The target is a DUF6455 domain-containing protein from Alphaproteobacteria.

Target sequence: MLGKNTLKRHAELVDQMATHVGVDLEDAAIGGDVSIDQISDAVLRCRDCSNPDHCAQFLAQSAQDQKTPEYCRNTALFDRLTSLSESKHDG

Starting nanobody, numbered sequentially along the chain: QVQLQESGGGLVQPGGSLRLSCAASGSSIEDYPVGWYRQAPGKQREPVAISFIGVFELYAEPVKGRFTISRDNAQNKVYLQMNSLKPEDTAVYYCWLREFGSYYSSWGQGTQVTVSS

Predicted starting complex, target first:
């Protein structure tokens, strides 16, 4: 049963998880590293996640360890974006 | 199923302003990412401004600081305020929404914006 705020909750989780791993989704989209459709797909993948309550608790309690939980369906996306960000920093 | 209808396009001089409106029907926009794309002749359709369910807003670099996206959830509308318009803003502007549960986007029919002196 899908609640009426399911997409908003998962958009918040995707944004928070991106920040947790060191990715600013707004800057990545502006810089062309991720498309609007790819961000929308990431939100839908997060919606289909079986562990949203654990994810929310993990993000609320985690220090900045810059890693996704094992179950995160967006790990590949975030890994790609962190690699691109490091390349732009030349570092 | 969501249907989108744009309005507010037209011809305007450089430096002028326009406000685009997009009316949605069939479902509330409150729960969906909505925004605007544009397509200039001979170019690919590109994002302009997106409101991700009120969580964050994205702006393409050429329009940042000049365009503002806003929502009116009560009227089920999304707006694009376009200020300081330039000839390169000339395009068909499309309202866009990511449909809940379908994995496909919905598009309006488009509204022409022409910026010419």
């Amino acid at each position: 049963m899908l609640g009426k705020n399911t997409l908003k909750r998962h958009a918040e989780l995707v944004d928070q998880m991106a920040t947790h791993v060191g990715v600013d989704l707004e800057d990545a989209a502006i810089g062309g590293d991720v498309s609007i459709d790819q961000i929308s797909d990431a939100v839908l993948r997060c919606r289909d996640c079986s562990n949203p309550d654990h994810c929310a608790q993990f993000l609320a309690q985690s220090a900045q360890d810059q890693k996704t939980p094992e179950y995160c369906r967006n790990t590949a996306l975030f890994d790609r974006l962190t690699s691109l960000s490091e390349s732009k920093h030349d570092g | 199923q969501v249907q989108l209808q744009e309005s507010g396009g037209g011809l305007v001089q450089p430096g002028g302003s326009l406000r685009l409106s997009c009316a949605a029907s069939g479902s509330s926009i409150e729960d969906y990412p909505v925004g605007w794309y544009r397509q200039a002749p001979g170019k690919q359709r590109e994002p302009v401004a997106i409101s991700f369910i009120g969580v964050f807003e994205l702006y393409a670099e050429p329009v940042k600081g000049r365009f503002t996206i806003s929502r009116d959830n009560a009227q089920n509308k999304v707006y694009l305020q376009m200020n300081s318009l330039k000839p390169e803003d000339t395009a068909v502007y499309y309202c866009w929404l990511r449909e809940f549960g379908s994995y496909y986007s919905s598009w309006g029919q488009g509204t022409q914006v022409t910026v010419s002196s």

Nothing here was measured: both the structures and the outcomes are computed predictions.

Step 1 made V55N and Y59I in the binder's CDR2. Val55 had packed against target Lys8, Ala11 and Glu12, while Tyr59 only grazed target Ile30. The result was a predicted loss, and the starting design remained the current lead. No reliable binding pose emerged, possibly because polar asparagine suited the spot over target Ala11 less well than valine.

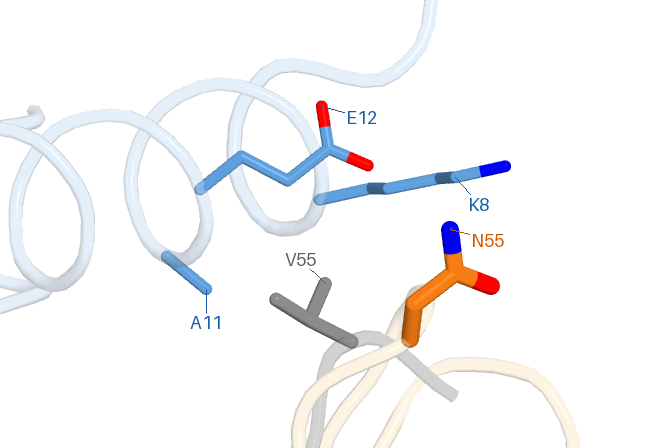
V55N beside target Lys8, Ala11 and Glu12, with the old side chain gray, the new one orange and target residues blue. Each close-up shows one of several predicted models, with close polar atoms joined by dashes; some don't hold up in repeat predictions, and the text doesn't count them.

Step 2 tried F52I and F56H, replacing CDR2 rings that lay on target Ile39 and Ser40, and on target Asp15, respectively. This also gave a predicted loss. The binder could not be placed confidently, perhaps because both mutations gave up hydrophobic surface.

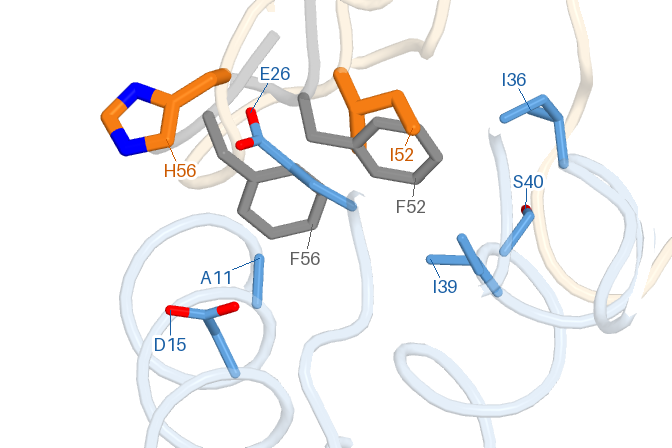
F52I and F56H near target Asp15, Ile36, Ile39 and Ser40.

Step 3 combined F52L, G54Q and L58F. Phe52 sat on target Ile39 and Ser40, Gly54 had no stable contact, and Leu58 touched target Glu26, Ala29 and Ile36. A predicted loss followed. With the pose uncertain, no contact pointed to a cause.

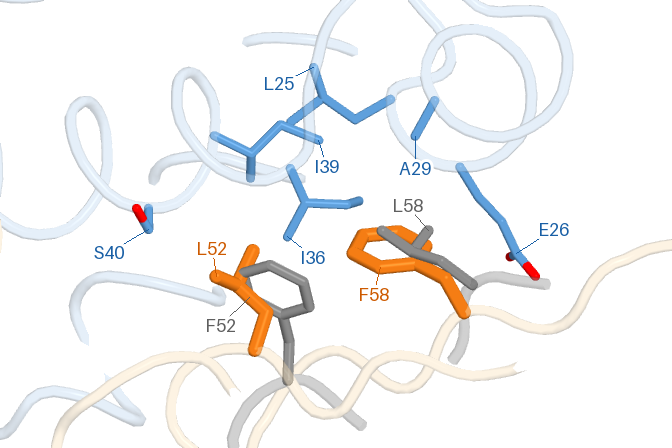
L58F and F52L with target Glu26, Ala29, Ile36, Ile39 and Ser40.

Step 4 repeated G54Q and L58F alongside I53F, whose isoleucine had rested on target Lys8. The prediction was essentially unchanged, so the current lead stayed. Phe53 reached target Leu7, Ala11 and Val43, Phe58 covered target Ala29, Ile30 and Ile36, and Gln54 found no partner. The new hydrophobic contacts apparently brought no net benefit here.

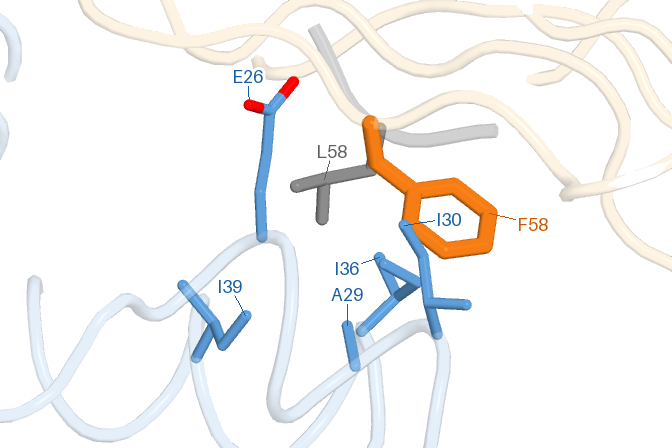
L58F among target Glu26, Ala29, Ile30 and Ile36.

Step 5 brought together F52L, I53F and, in CDR3, Y103R. Phe52 had contacted target Ile39 and Ser40, Ile53 target Lys8, and Tyr103 nothing consistently. The trio produced a predicted gain and became the current lead. Leu52 packed on target Ile36 and Ile39, Phe53 on target Ala11, Ser40 and Val43, and Arg103 formed a salt bridge with target Asp41. Binder Phe56 also picked up target Leu25 and Glu26, and binder Glu57 made a backbone hydrogen bond to that glutamate. Better hydrophobic fit and charge pairing may both have helped.

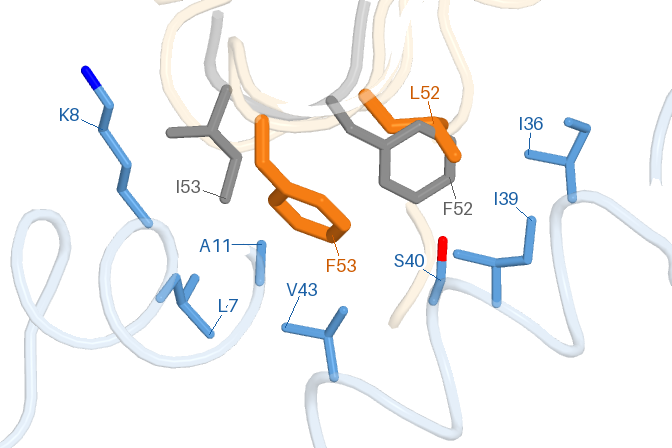
I53F and F52L with target Ala11, Ile36, Ile39, Ser40 and Val43.

Step 6 introduced I50D, F53L and F56W in CDR2. Ile50 had touched target Ile36, Phe53 target Ala11, Ser40 and Val43, and Phe56 target Asp15, Leu25, Glu26 and Ile39. The set was dropped after a predicted loss. No dependable pose remained; a carboxylate near this acidic surface, or resizing two well-packed rings, could have been responsible.

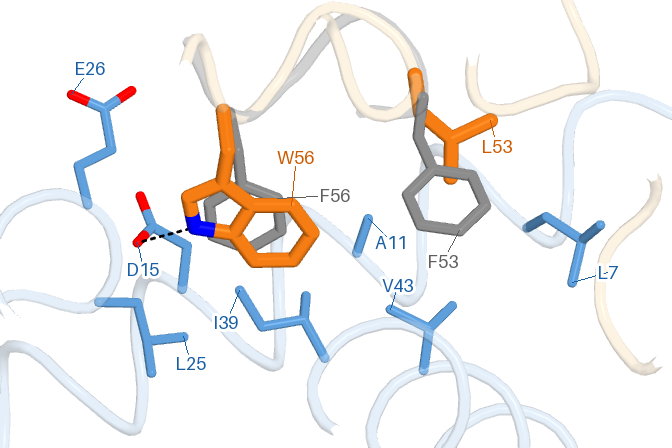
F56W and F53L near target Ala11, Asp15, Leu25, Ile39 and Val43.

Step 7 added E30Y in CDR1, plus G54Q and L58F. Glu30 and Gly54 had just brushed target Lys4 and Lys8, respectively, and Leu58 lay on target Glu26, Ala29 and Ile36. A predicted gain carried all three into the current lead. Tyr30 packed on target Lys4, Phe58 kept leucine's partners and added target Ile39, and Gln54 stayed marginal. The larger rings probably buried more surface, though neither was tested alone.

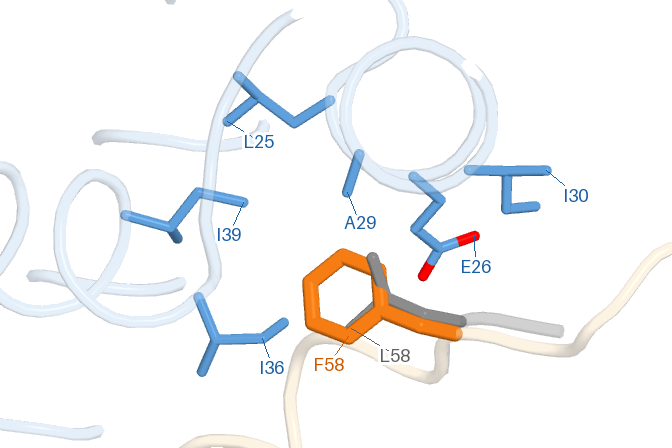
L58F against target Glu26, Ala29, Ile36 and Ile39.

Step 8 made F53V and Y59F. Phe53 now spanned target Leu7, Ala11, Ser40 and Val43, while Tyr59 skimmed target Ile30. The pair came out as a predicted loss. Phe59 behaved like the tyrosine, but Val53 reached only target Lys8, suggesting it was too short for the hydrophobic patch. Binder Leu52 also lost target Ile39, and binder Arg103 lost a salt bridge to target Asp37.

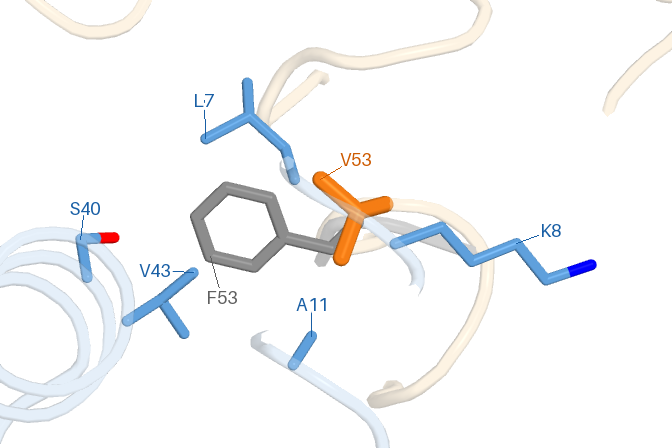
F53V with target Leu7, Lys8, Ala11, Ser40 and Val43.

Step 9 tested D31N, Q54L and Y59R. Asp31, in CDR1, had packed on target Leu7; Gln54 and Tyr59 lightly touched target Lys8 and Ile30, respectively. The predicted loss was large. Asn31 hydrogen-bonded to the backbone of target Lys4, and the other two stayed peripheral. Binder Arg103, however, lost its salt bridges to target Asp37 and Asp41, a likely cost that could not be traced to any one mutation.

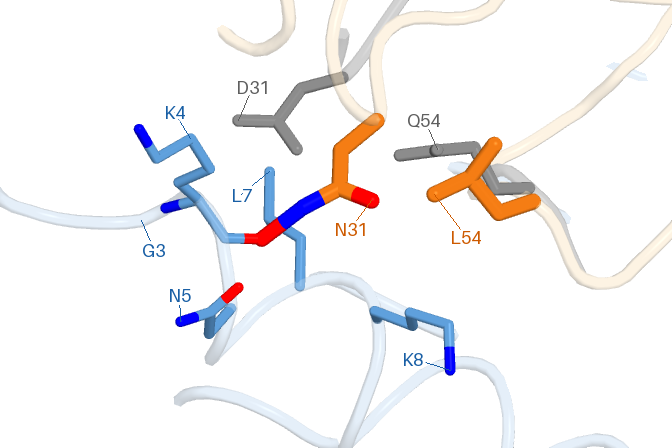
D31N and Q54L near target Lys4, Leu7 and Lys8.

Step 10 changed all three CDRs with Y30T, V55E and F100K. Tyr30 had rested on target Lys4, Val55 on target Ala11 and Glu12, and Phe100 on target Ser40. This too brought a large predicted loss. The pose became unreliable. Glu55 might have been repelled by target Glu12 and Asp15, but two aromatic contacts were removed at the same time.

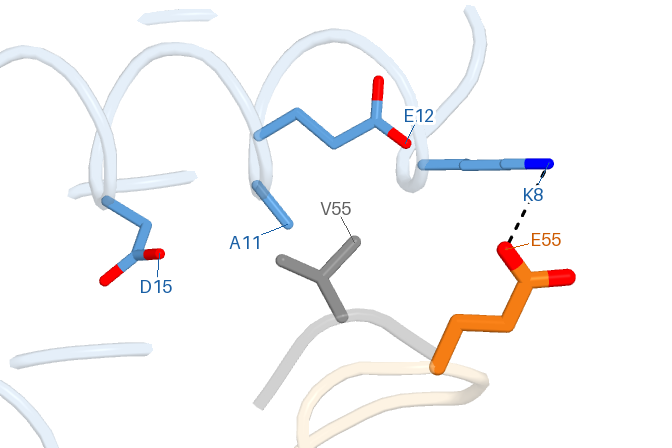
V55E beside target Lys8, Ala11, Glu12 and Asp15.

Step 11 made E99R and Y104V at CDR3 positions with no lasting target contact. There was no real predicted change, and neither was kept. The new side chains did not engage the target either, which presumably explains why even a charge reversal mattered so little.

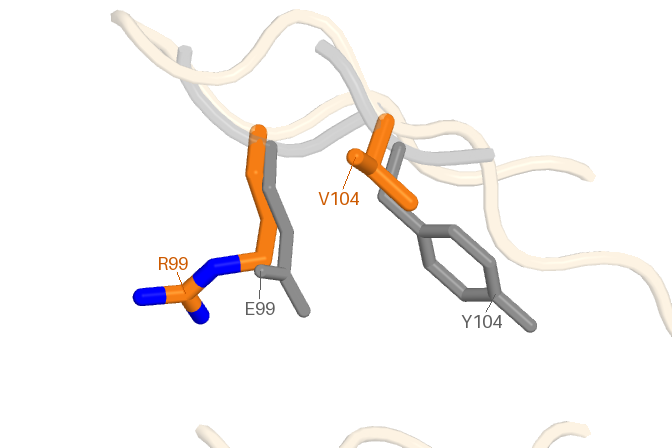
E99R and Y104V, with no target residue close enough to draw.

Step 12 paired P33D in CDR1 with I50R in CDR2; both old residues had packed on target Ile36. The outcome was a predicted gain, giving a new current lead. Arg50 still lay against target Ile36, presumably through its aliphatic stem, while Asp33 made no regular contact. Binder Lys64 gained target Ile30, but binder Tyr30, Asp31 and Leu52 lost target Lys4, Leu7 and Ile39, respectively. These contacts did not readily explain the gain.

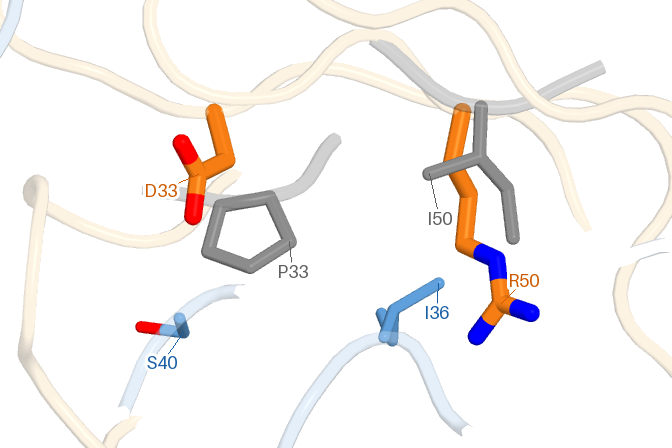
I50R and P33D near target Ile36 and Ser40.

Step 13 tried F53W and R103V. Phe53 had covered target Leu7, Ala11, Ser40 and Val43, and Arg103 had paired with target Asp41. A large predicted loss ruled them out. Trp53 kept all but target Leu7, and Val103 made no contact. Binder Arg50 and Leu52 also left target Ile36, and binder Arg98 left target Asp37. The missing charge, the bulkier ring or both may have unseated the interface.

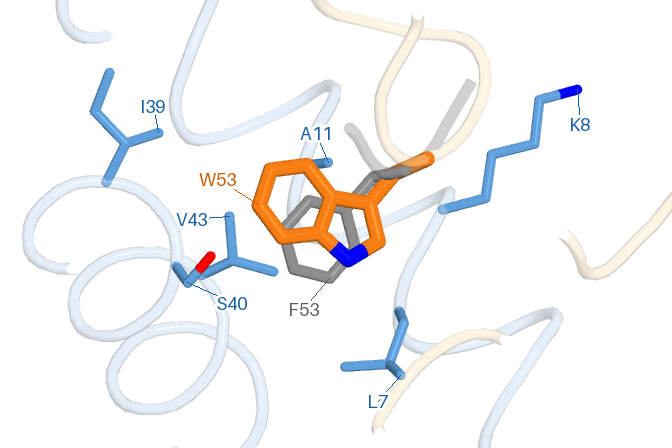
F53W among target Leu7, Ala11, Ser40 and Val43.

Step 14 made E57D and R98I. Glu57 had a backbone hydrogen bond to target Glu26, and Arg98 in CDR3 a salt bridge to target Asp37. Here the predicted loss was again large. Asp57 preserved the hydrogen bond, but Ile98 had no partner and binder Arg103 lost target Asp41. Binder Tyr30 and Phe100 gained packing on target Lys4, which seemingly could not replace two salt bridges.

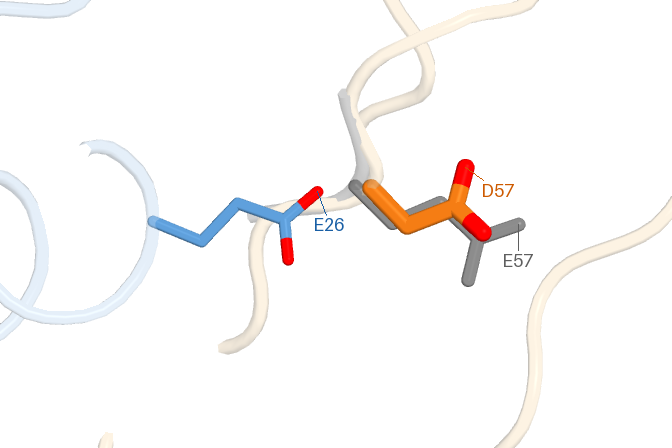
E57D next to target Glu26.

Step 15 introduced L52A and F100H, where Leu52 had touched target Ile36 and Phe100 target Leu7. They led to a predicted loss and were discarded. Both new residues kept the same partners, so the contacts gave no clear reason, though a methyl group and a polar ring plausibly offered weaker hydrophobic packing.

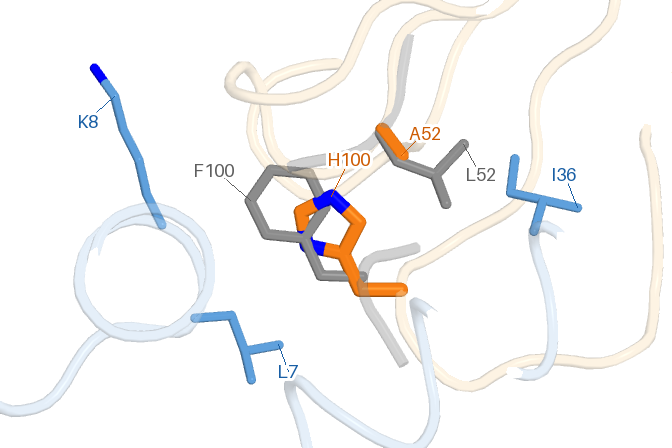
F100H and L52A with target Leu7, Lys8 and Ile36.

Step 16 combined Y30S, L52P and F53S. Tyr30 had only glanced off target Lys8, Leu52 sat on target Ile36, and Phe53 on target Leu7, Ala11, Ser40 and Val43. The result was a large predicted loss. No credible pose was found, probably because serine stripped away central packing and proline may have distorted CDR2.

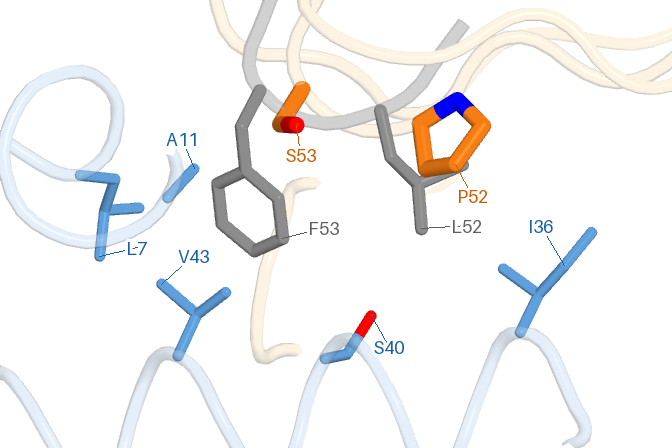
F53S and L52P near target Leu7, Ala11, Ile36, Ser40 and Val43.

The best design was therefore the one from step 12, carrying E30Y, P33D, I50R, F52L, I53F, G54Q, L58F and Y103R. It was a large predicted gain over the start, with a moderately confident interface.

Its sequence: QVQLQESGGGLVQPGGSLRLSCAASGSSIYDYDVGWYRQAPGKQREPVARSLFQVFEFYAEPVKGRFTISRDNAQNKVYLQMNSLKPEDTAVYYCWLREFGSRYSSWGQGTQVTVSS

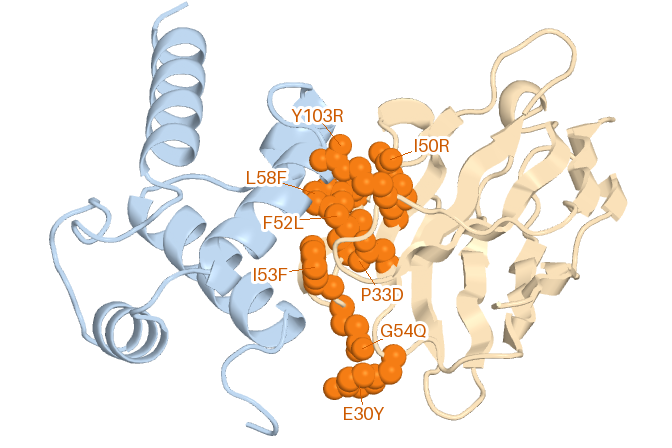
The whole final complex, with the target pale blue, the binder pale orange and side chains that differ from the start as orange spheres.

Overall, the predictions favored a hydrophobic CDR2 against the target's helices. Binder Phe53 covered target Leu7, Ala11, Ser40 and Val43, with binder Val55 on target Ala11 and Glu12, and binder Phe56 reaching target Leu25 and Ile39. Binder Arg50, Leu52, Phe58 and Trp96 gathered around target Ile36, while binder Phe100 met target Leu7. They also favored positive charge facing the target's acids: binder Arg98 with target Asp37, binder Arg103 with target Asp41, and framework Lys64 with target Asp27.

Mutations always came in groups, so individual preferences remain inferences. The predictions argued against removing either CDR3 arginine, swapping Phe53 or Phe56 for smaller or larger residues, trimming position 52 below leucine, or putting polar side chains at binder positions 55 and 100.